# Fitting an antibody to a surface of lysines, backbone and hydrophobic side chains

A site that mixes charged side chains, exposed backbone and hydrophobic patches poses an awkward problem: a binder must cover the greasy parts without leaving buried polar groups unpaired. Here that site belonged to the RNA-binding protein SAMN04488025_12223 from Bacillota, and the binder was an antibody Fv.

Target sequence: MSYEKVKEAKSLLIGTKQTKKAIEQGKVQEVVVAQDADQHVISPVISMCRNRGIAVTYVDSMKELGKACGIEVGAATAAILKE

Starting Fv: VH: QVQLVQSGAEVKKPGSSVKVSCKASGYTALYFWISWVRQAPGQGLEYLGIIRIYSGFTNYNEKFKGRVTITADKSTSTAYMELSSLRSEDTAVYYCARAKNEISGVSKSIDVWGQGTMVTVSS VL: DVVMTQSPLSLPVTLGQPASISCRSSQSLLDSFDNTYLYWFQQRPGQSPRRLIYKVSNRDSGVPDRFSGSGSGTDFTLKISRVEAEDVGVYYCMQNRQSPYTFGQGTKLEIK

Predicted structure:
């Protein structure tokens, strides 16, 4: 339920702009959100997921989410794509 | 400060196999994708496949179907590429390269390369 | 497979002069998220490839600003505004829009 889904994912979108676009296109299976991220950044993503029945998983750290994504910066959201 | 260190050069006979290692080090190394690319002498670059070290997920170039096997040992952050049924045209430098998830987009972006491993196939 | 075609394959250049390398893909490299998956690599003599440009026009850290990338869809260009001696080597374009990842044939840049 934690970072494992991100560590194992085949396809990720990282960043809220691309995640919102992918949600609108129906391509997102699940979104992982870091709770220490700025609420202005994550609230729109969470709302879009809720409105569309897309699962949201919360993790505690942007730093650890970025690490699990295999990037060298923190991540506020990571979208796991349906493919 | 990402580094990819490959095993040493090999000389092989036709019909045999070779297994090249690629040890990843640095921040987040366990969660990298490692791609394999080869270069025949005086020739261009050719993609063989890719693995995510943590999960062991792979994707292969269909051209090498049945001859290439890519594996990983996540406890040592090491990827391996094994090429079987070697032929003289498999003589090449074999590179591993990091492919990381992009902040924008869905592809795994090749950026950091290992030093290369020369594999010579001769009778 | 997406075919990547570079021109020229051999590029002799006088020091201090500009150089331009063309790359064409057999398919669009643009996805539905408005990302274009075109990359440029430099391979100096006897060295491993080094990435210069990612996603058409973004220079990697430590890459001199005399290198620039441009293009869209299927047509892409790498430019060097003023060629220096250290720029000798082979330049490759690459796509990762779809598997397998494919490279252009390479352009050998030489000082004449």
């Amino acid at each position: 339920m934690s970072y494992e889904k991100v560590k194992e994912a085949k396809s990720l979108l990282i960043g809220t702009k691309q995640t919102k676009k992918a949600i609108e296109q129906g391509k997102v299976q699940e979104v992982v959100v870091a709770q220490d991220a700025d609420q202005h950044v994550i609230s729109p993503v969470i709302s879009m997921c809720r409105n569309r029945g897309i699962a949201v998983t919360y993790v505690d750290s942007m730093k650890e989410l970025g690490k699990a994504c295999g990037i060298e910066v923190g991540a506020a959201t990571a979208a796991i794509l349906k493919e | 400060q990402v580094q990819l260190v490959q095993s040493g050069a090999e000389v092989k006979k036709p019909g045999s196999s070779v297994k090249v290692s690629c040890k990843a080090s640095g921040y987040t190394a366990l969660y990298f994708w490692i791609s394999w690319v080869r270069q025949a002498p005086g020739q261009g670059l050719e993609y063989l496949g890719i693995i995510r070290i943590y999960s062991g997920f792979t994707n292969y170039n269909e051209k090498f179907k049945g001859r290439v096997t890519i594996t990983a040992d996540k406890s040592t952050s090491t990827a391996y590429m094994e090429l079987s049924s070697l032929r003289s045209e498999d003589t090449a430098v074999y590179y591993c390269a990091r492919a990381k998830n992009e902040i924008s987009g869905v592809s795994k972006s090749i950026d950091v390369w290992g030093q290369g491993t020369m594999v010579t196939v001769s009778s | 497979d997406v075919v990547m075609t570079q021109s020229p394959l051999s590029l002799p250049v006088t020091l201090g002069q500009p150089a331009s390398i063309s790359c064409r893909s057999s398919q669009s490299l643009l996805d539905s998220f408005d990302n274009t998956y075109l990359y440029w690599f430099q391979q100096r003599p006897g060295q491993s490839p080094r990435r210069l440009i990612y996603k058409v026009s973004n220079r990697d850290s430590g890459v001199p600003d005399r290198f620039s990338g441009s293009g869209s869809g299927t047509d892409f260009t790498l430019k060097i505004s003023r060629v220096e001696a250290e720029d000798v080597g082979v330049y490759y374009c690459m796509q990762n829009r779809q598997s397998p990842y494919t490279f252009g044939q390479g352009t050998k840049l030489e000082i004449k």

The structures and the direction of every binding change were computed, with no measurement to confirm them. Numbering runs sequentially along each chain and follows no antibody scheme. Each design was made from, and compared with, the best one so far, called the incumbent.

## The CDR-H1 and CDR-L1 loops

Heavy-chain Y31D with W33L scored far below the incumbent. Heavy-chain Tyr31 had hydrogen-bonded to target Lys7 and lain against Lys7, Lys67 and Ala68, whereas heavy-chain Trp33 only grazed target Ala9 and Lys10. The variant could not be placed reliably. Losing the tyrosine's packing was a plausible cause, although the tryptophan may also have supported the loop.

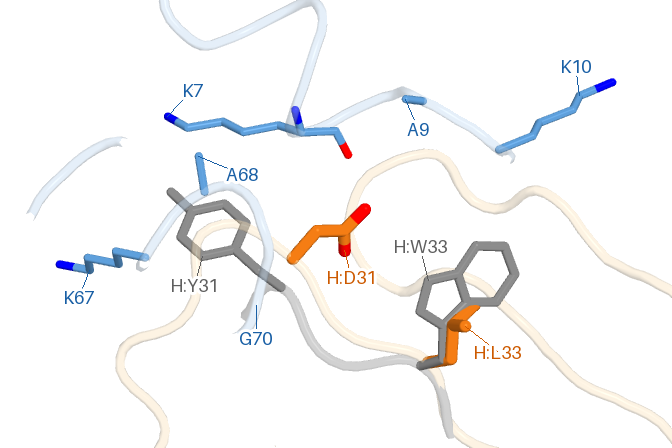
Heavy-chain Y31D and W33L are laid onto the earlier pose near target Lys7, Lys10 and Lys67, with old side chains gray, new ones orange and target residues blue. Throughout, dashed lines are the polar contacts of just the one model drawn; the discussion ignores those that don't recur across predictions.

Light-chain S32L was predicted to destabilize the complex. The serine had hydrogen-bonded to target Gln25 and Lys27, and its backbone also bonded to Gln25. Leucine has no hydroxyl, which may have mattered in this background, but no dependable model emerged to show it.

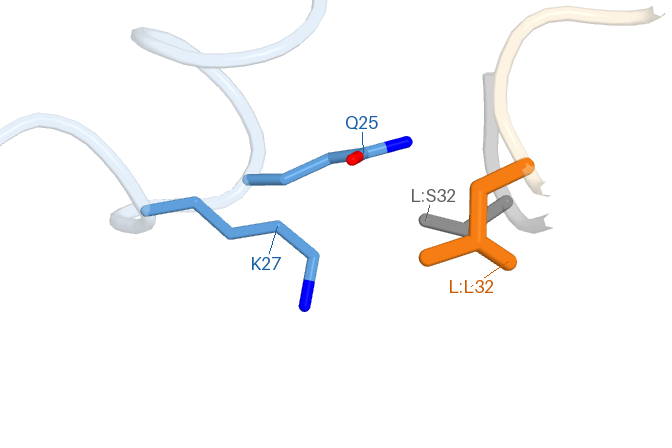
Light-chain S32L is shown beside target Gln25 and Lys27.

Pairing heavy-chain T28N with S104R left the design about level with the incumbent. Asn28 kept threonine's packing against target Lys67 and added a hydrogen bond to the Ile71 backbone. Heavy-chain Arg104, replacing a serine that hardly reached the target, leaned on target Gln18 and bonded backbone to backbone with Ile14. The added contacts brought no clear benefit, and neither swap was kept.

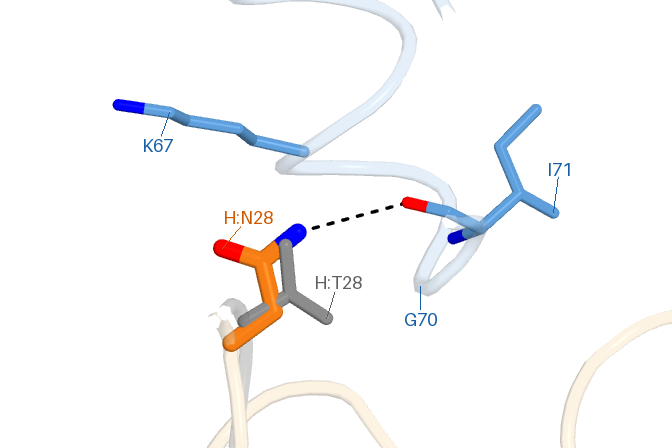
Heavy-chain T28N appears with target Lys67, Gly70 and Ile71.

## Across the heavy-chain loops

Heavy-chain N101M also scored about the same as the incumbent. In CDR-H3, asparagine's hydrogen bond to the target Cys69 backbone gave way to methionine packing against Leu12 and Ile14. Heavy-chain Lys108 lost its bond to the target Lys10 backbone as well. Hydrophobic gains may have roughly offset polar losses.

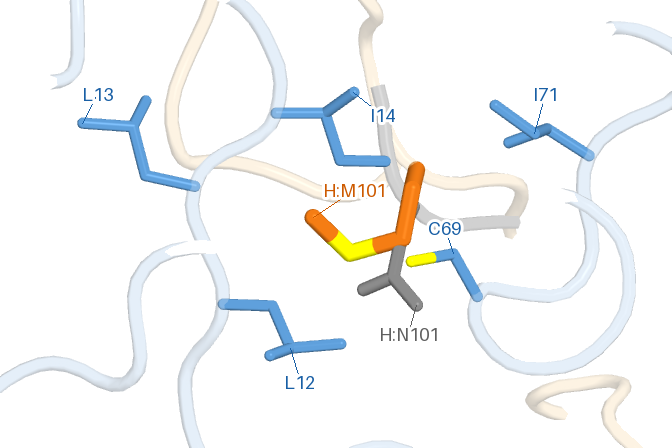
Heavy-chain N101M is shown among target Leu12, Ile14, Cys69 and Ile71.

Heavy-chain Y31E was predicted to destabilize the complex greatly. No reliable pose was found. Glutamate might seem a natural partner for target Lys7 and Lys67, but a lysine also has a long hydrocarbon stem, which an aromatic ring can cover. This single swap suggested that tyrosine's packing was worth more here than a complementary charge.

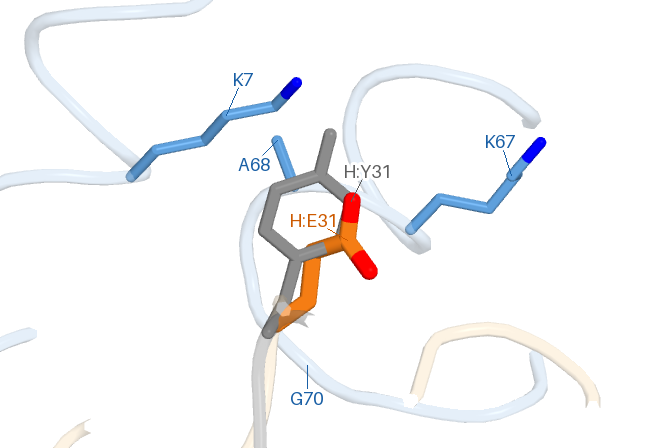
Heavy-chain Y31E appears near target Lys7, Lys67 and Ala68.

The design with heavy-chain K100S and G105N roughly tied the incumbent. Serine gave up the lysine's salt bridge to target Glu72, and Asn105, like the glycine, only brushed the surface. Heavy-chain Val106 and Lys108 also lost contacts. The salt bridge seemed dispensable, perhaps because heavy-chain Arg98 paired with the same glutamate.

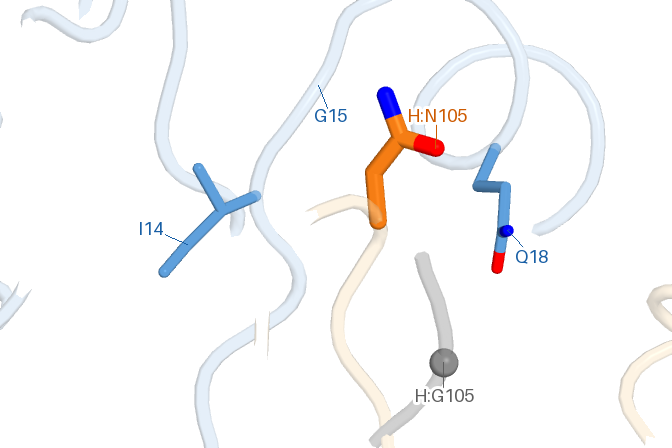
Heavy-chain G105N is shown near target Ile14, Gly15 and Gln18, with the old binder laid onto the new pose.

Heavy-chain Y54E scored below the incumbent. This CDR-H2 tyrosine had hydrogen-bonded to target Glu4 and covered Glu4, Lys7 and Glu8. Glutamate formed a salt bridge with Lys7 but brought its charge close to Glu4. Heavy-chain Arg52 also lost its bonds to the target Val6 and Ala9 backbone, and heavy-chain Tyr31 its bond to Lys7. Repulsion and a disturbed network probably outweighed the new ion pair.

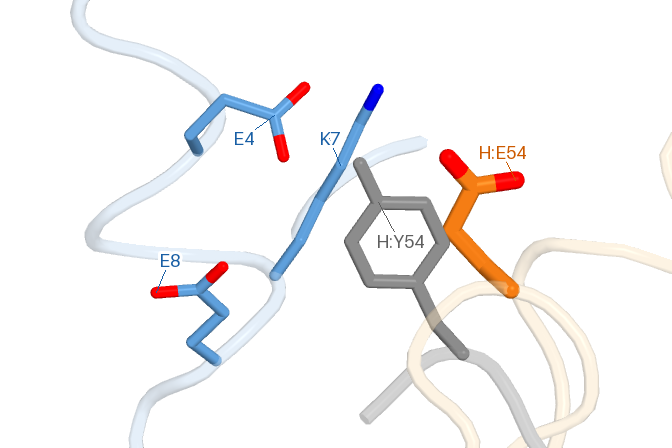
Heavy-chain Y54E is drawn with target Glu4, Lys7 and Glu8.

## CDR-L1 with CDR-H3 and CDR-H2

With light-chain S32Q, the complex was predicted to be less stable. Serine's bonds to target Gln25 and Lys27 disappeared, and the new residue bonded only through its backbone, to target Lys21. Glutamine is polar too, but it was probably too long to reproduce the serine's geometry.

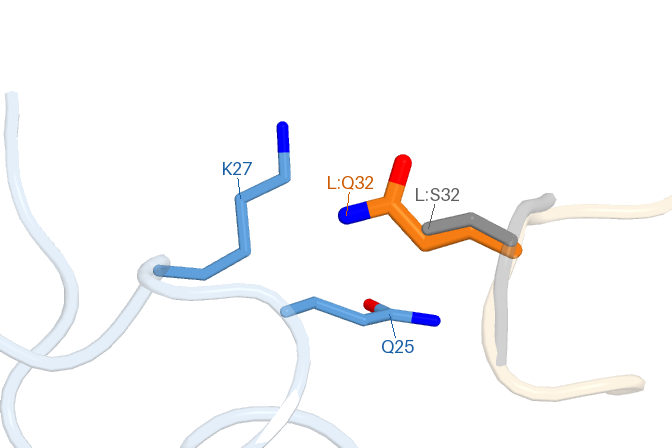
Light-chain S32Q appears beside target Gln25 and Lys27.

Heavy-chain K108W scored far below the incumbent. Lysine had donated a hydrogen bond to the target Lys10 backbone, and the variant had no trustworthy placement. Earlier designs had lost that bond at no clear cost, so the bulk of tryptophan was the likelier problem.

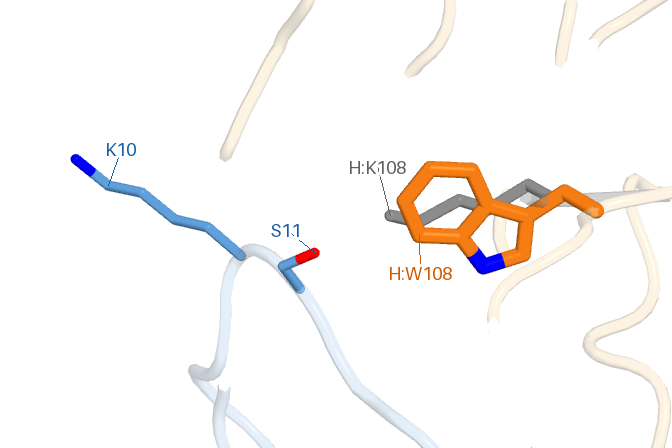
Heavy-chain K108W is shown with target Lys10 and Ser11.

Heavy-chain K100L together with light-chain F33S was predicted to destabilize the complex. The lysine had paired with target Glu72, while the phenylalanine had rested on target Leu13, Lys21 and Ala22. The new arrangement was uncertain. Because removing the lysine had been tolerated before, suspicion fell on the lost ring, though the swaps were not separated.

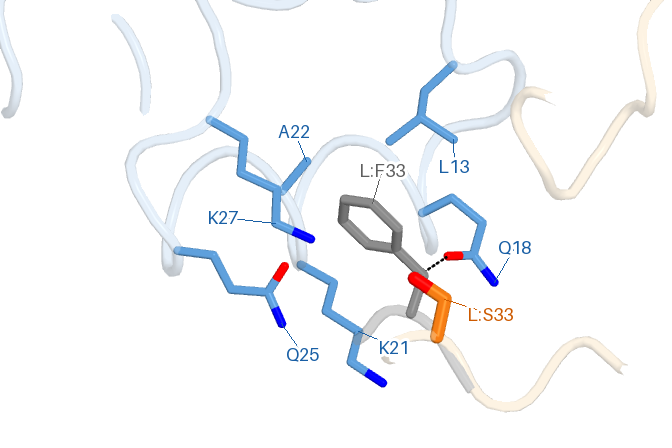
Light-chain F33S is drawn near target Leu13, Lys21 and Ala22.

A design combining heavy-chain G105H and light-chain D34W scored below the incumbent. Both swaps added bulk, one where glycine had skimmed target Leu12, Leu13 and Gln18, the other where aspartate had formed a salt bridge with target Lys21. Without a credible pose, crowding and loss of the ion pair both remained possible explanations.

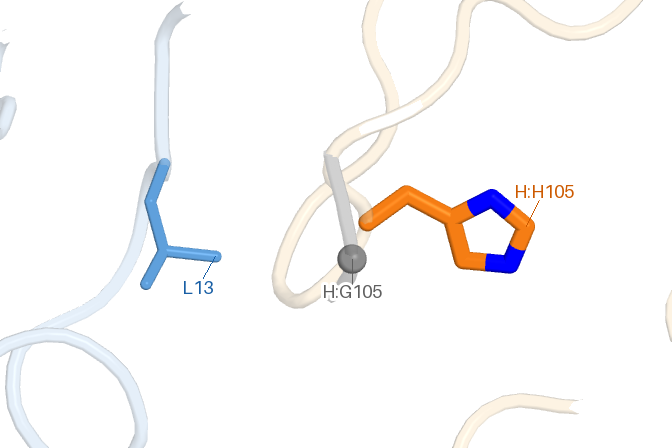
Heavy-chain G105H appears next to target Leu13.

Heavy-chain Y54T and I103R, combined with light-chain S32N, also scored below the incumbent. Heavy-chain Thr54 bonded to the target Lys7 backbone but lacked the ring's packing, and heavy-chain Arg52 again lost its bonds to target Val6 and Ala9. Heavy-chain Arg103 settled against target Val73, which isoleucine had only grazed. Light-chain Asn32 did not keep the serine's hydrogen bonds. Together, the losses apparently exceeded the gains.

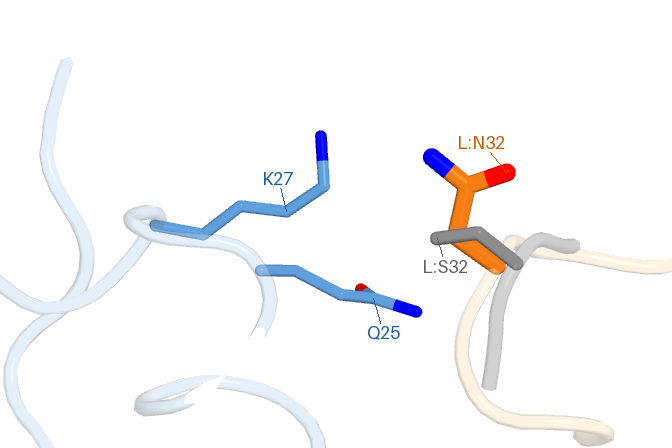
Light-chain S32N is shown with target Gln25 and Lys27.

Heavy-chain Y54W, N101Q and S104R together were predicted to stabilize the complex, and this design became the incumbent. Trp54 kept an aromatic face on target Lys7, though without tyrosine's bond to Glu4. Heavy-chain Gln101 traded the bond to the target Cys69 backbone for one to the Leu12 backbone, while lying against Leu12, Ile14 and Ile71. Heavy-chain Arg104 again engaged target Ile14 and Gln18. Glutamine may have combined methionine's reach with asparagine's hydrogen bonding, but no single swap could be credited.

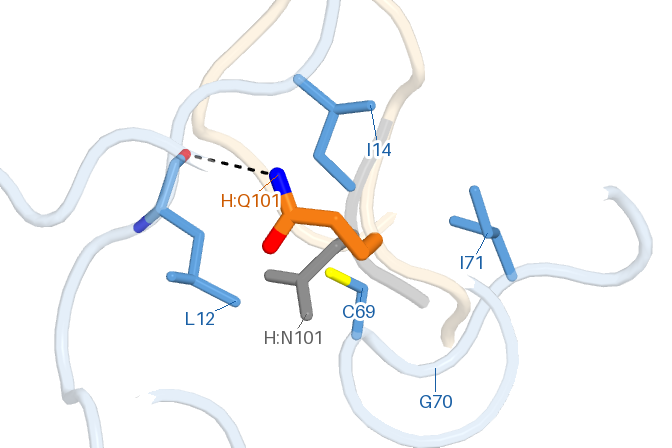
Heavy-chain N101Q appears among target Leu12, Ile14, Cys69 and Ile71.

Light-chain F33Q scored below the new incumbent. Phenylalanine had covered target Leu13 and Ala22, whereas glutamine lay against Gln18 and Lys21. Neighboring light-chain Ser32 also lost a bond to target Gln25. As with the earlier serine swap, a polar side chain seemed a poor match for this hydrophobic patch.

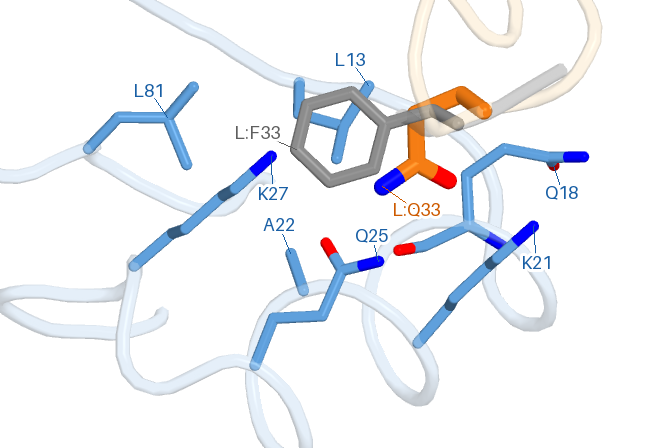
Light-chain F33Q is drawn with target Leu13, Gln18, Lys21 and Ala22.

## Around the rim of the interface

Heavy-chain T28N with F57N scored above the incumbent, and both swaps were carried forward. Asn28 retained the packing against target Lys67 and added a bond to its backbone. Heavy-chain Asn57 exchanged phenylalanine's contact with target Lys10 for a bond to the Glu8 backbone. Small amides suit exposed peptide groups, which may explain the gain despite some contacts lost elsewhere. Neither swap was tested alone.

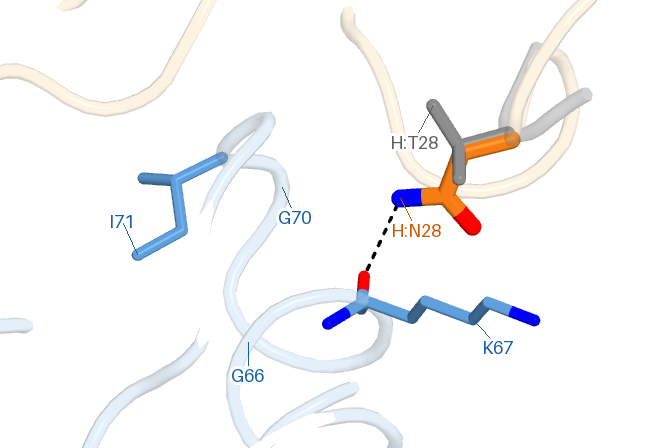
Heavy-chain T28N is shown near target Gly66, Lys67, Gly70 and Ile71.

Light-chain N35F was predicted to stabilize the complex and joined the incumbent. Neither side chain touched the target consistently, so direct contacts did not explain the result. Light-chain Ser32 regained its bonding to target Gln25 and heavy-chain Trp33 met target Gly70, while heavy-chain Asn28 lost its backbone partner. An indirect effect on the shape of CDR-L1 was one possibility.

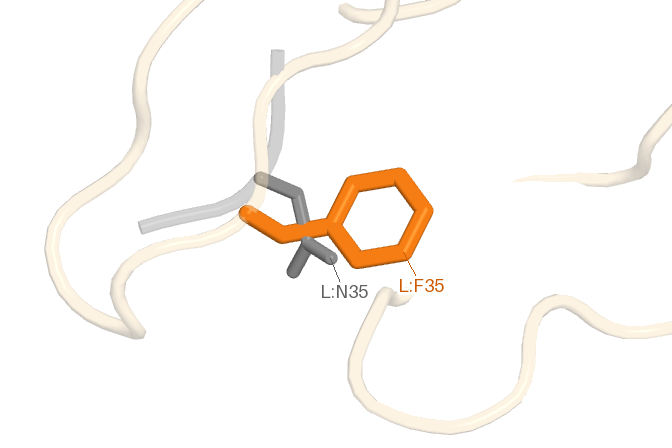
Light-chain N35F is shown with no target residue close enough to draw.

Light-chain S32L plus F33L scored on a par with the incumbent and was not adopted. Leu32 lost the hydroxyl's bonds but kept the backbone bond to target Gln25. Light-chain Leu33 covered target Leu13 and Ala22 as the ring had, suggesting that hydrophobicity mattered more than aromaticity. S32L alone had scored below the starting design, so its cost apparently depended on the neighboring swap or the changed background.

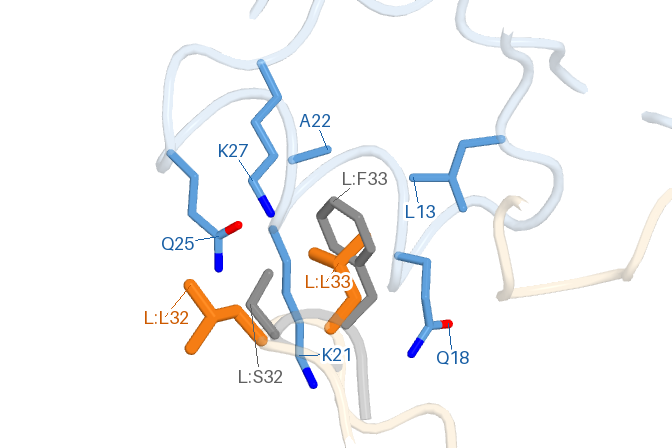
Light-chain S32L and F33L appear with target Leu13, Ala22, Gln25 and Lys27.

Heavy-chain K108Q was predicted to leave stability essentially unchanged, and the incumbent stood. By then the lysine only grazed target Lys10, and glutamine made no lasting contact. This fitted the idea that tryptophan's size, more than the missing charge, had caused the earlier drop.

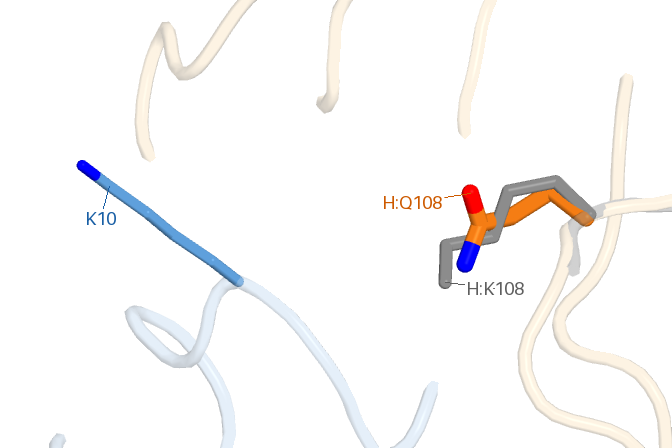
Heavy-chain K108Q is drawn beside target Lys10.

## The whole interface

The best design carried heavy-chain T28N, Y54W, F57N, N101Q and S104R with light-chain N35F. It scored far above the starting Fv, and its interface was modelled with confidence.

Best design: VH: QVQLVQSGAEVKKPGSSVKVSCKASGYNALYFWISWVRQAPGQGLEYLGIIRIWSGNTNYNEKFKGRVTITADKSTSTAYMELSSLRSEDTAVYYCARAKQEIRGVSKSIDVWGQGTMVTVSS VL: DVVMTQSPLSLPVTLGQPASISCRSSQSLLDSFDFTYLYWFQQRPGQSPRRLIYKVSNRDSGVPDRFSGSGSGTDFTLKISRVEAEDVGVYYCMQNRQSPYTFGQGTKLEIK

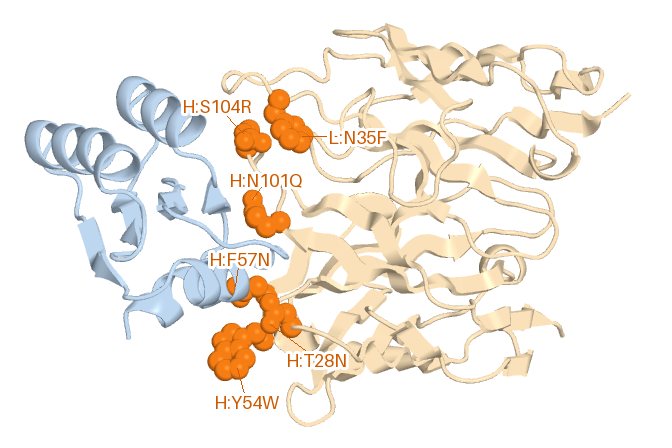
The whole final complex is shown with the target pale blue, the binder pale orange and the side chains changed from the start as orange spheres.

The predictions favored aromatic side chains at heavy-chain positions 31 and 54, packed against target Lys7, with heavy-chain Arg52 bonding to the nearby backbone. They also favored combinations that placed amides against exposed backbone: heavy-chain Asn57 at target Glu8, and heavy-chain Gln101 at target Leu12, where it added packing too. Heavy-chain Asn28 and Arg104 belonged to those combinations but gave no gain as a pair. Heavy-chain Arg98 and Lys100 met target Glu72, although the lysine appeared replaceable.

On the light chain, the models favored a hydrophobic residue at position 33 over target Leu13 and Ala22, serine as the safest choice at 32, and phenylalanine at 35 despite its lack of direct contact. Light-chain Asp34 kept its salt bridge to target Lys21. The predictions argued against acids at heavy-chain 31 or 54, however inviting the nearby lysines looked, against tryptophan at heavy-chain 108, and against polar side chains at light-chain 33.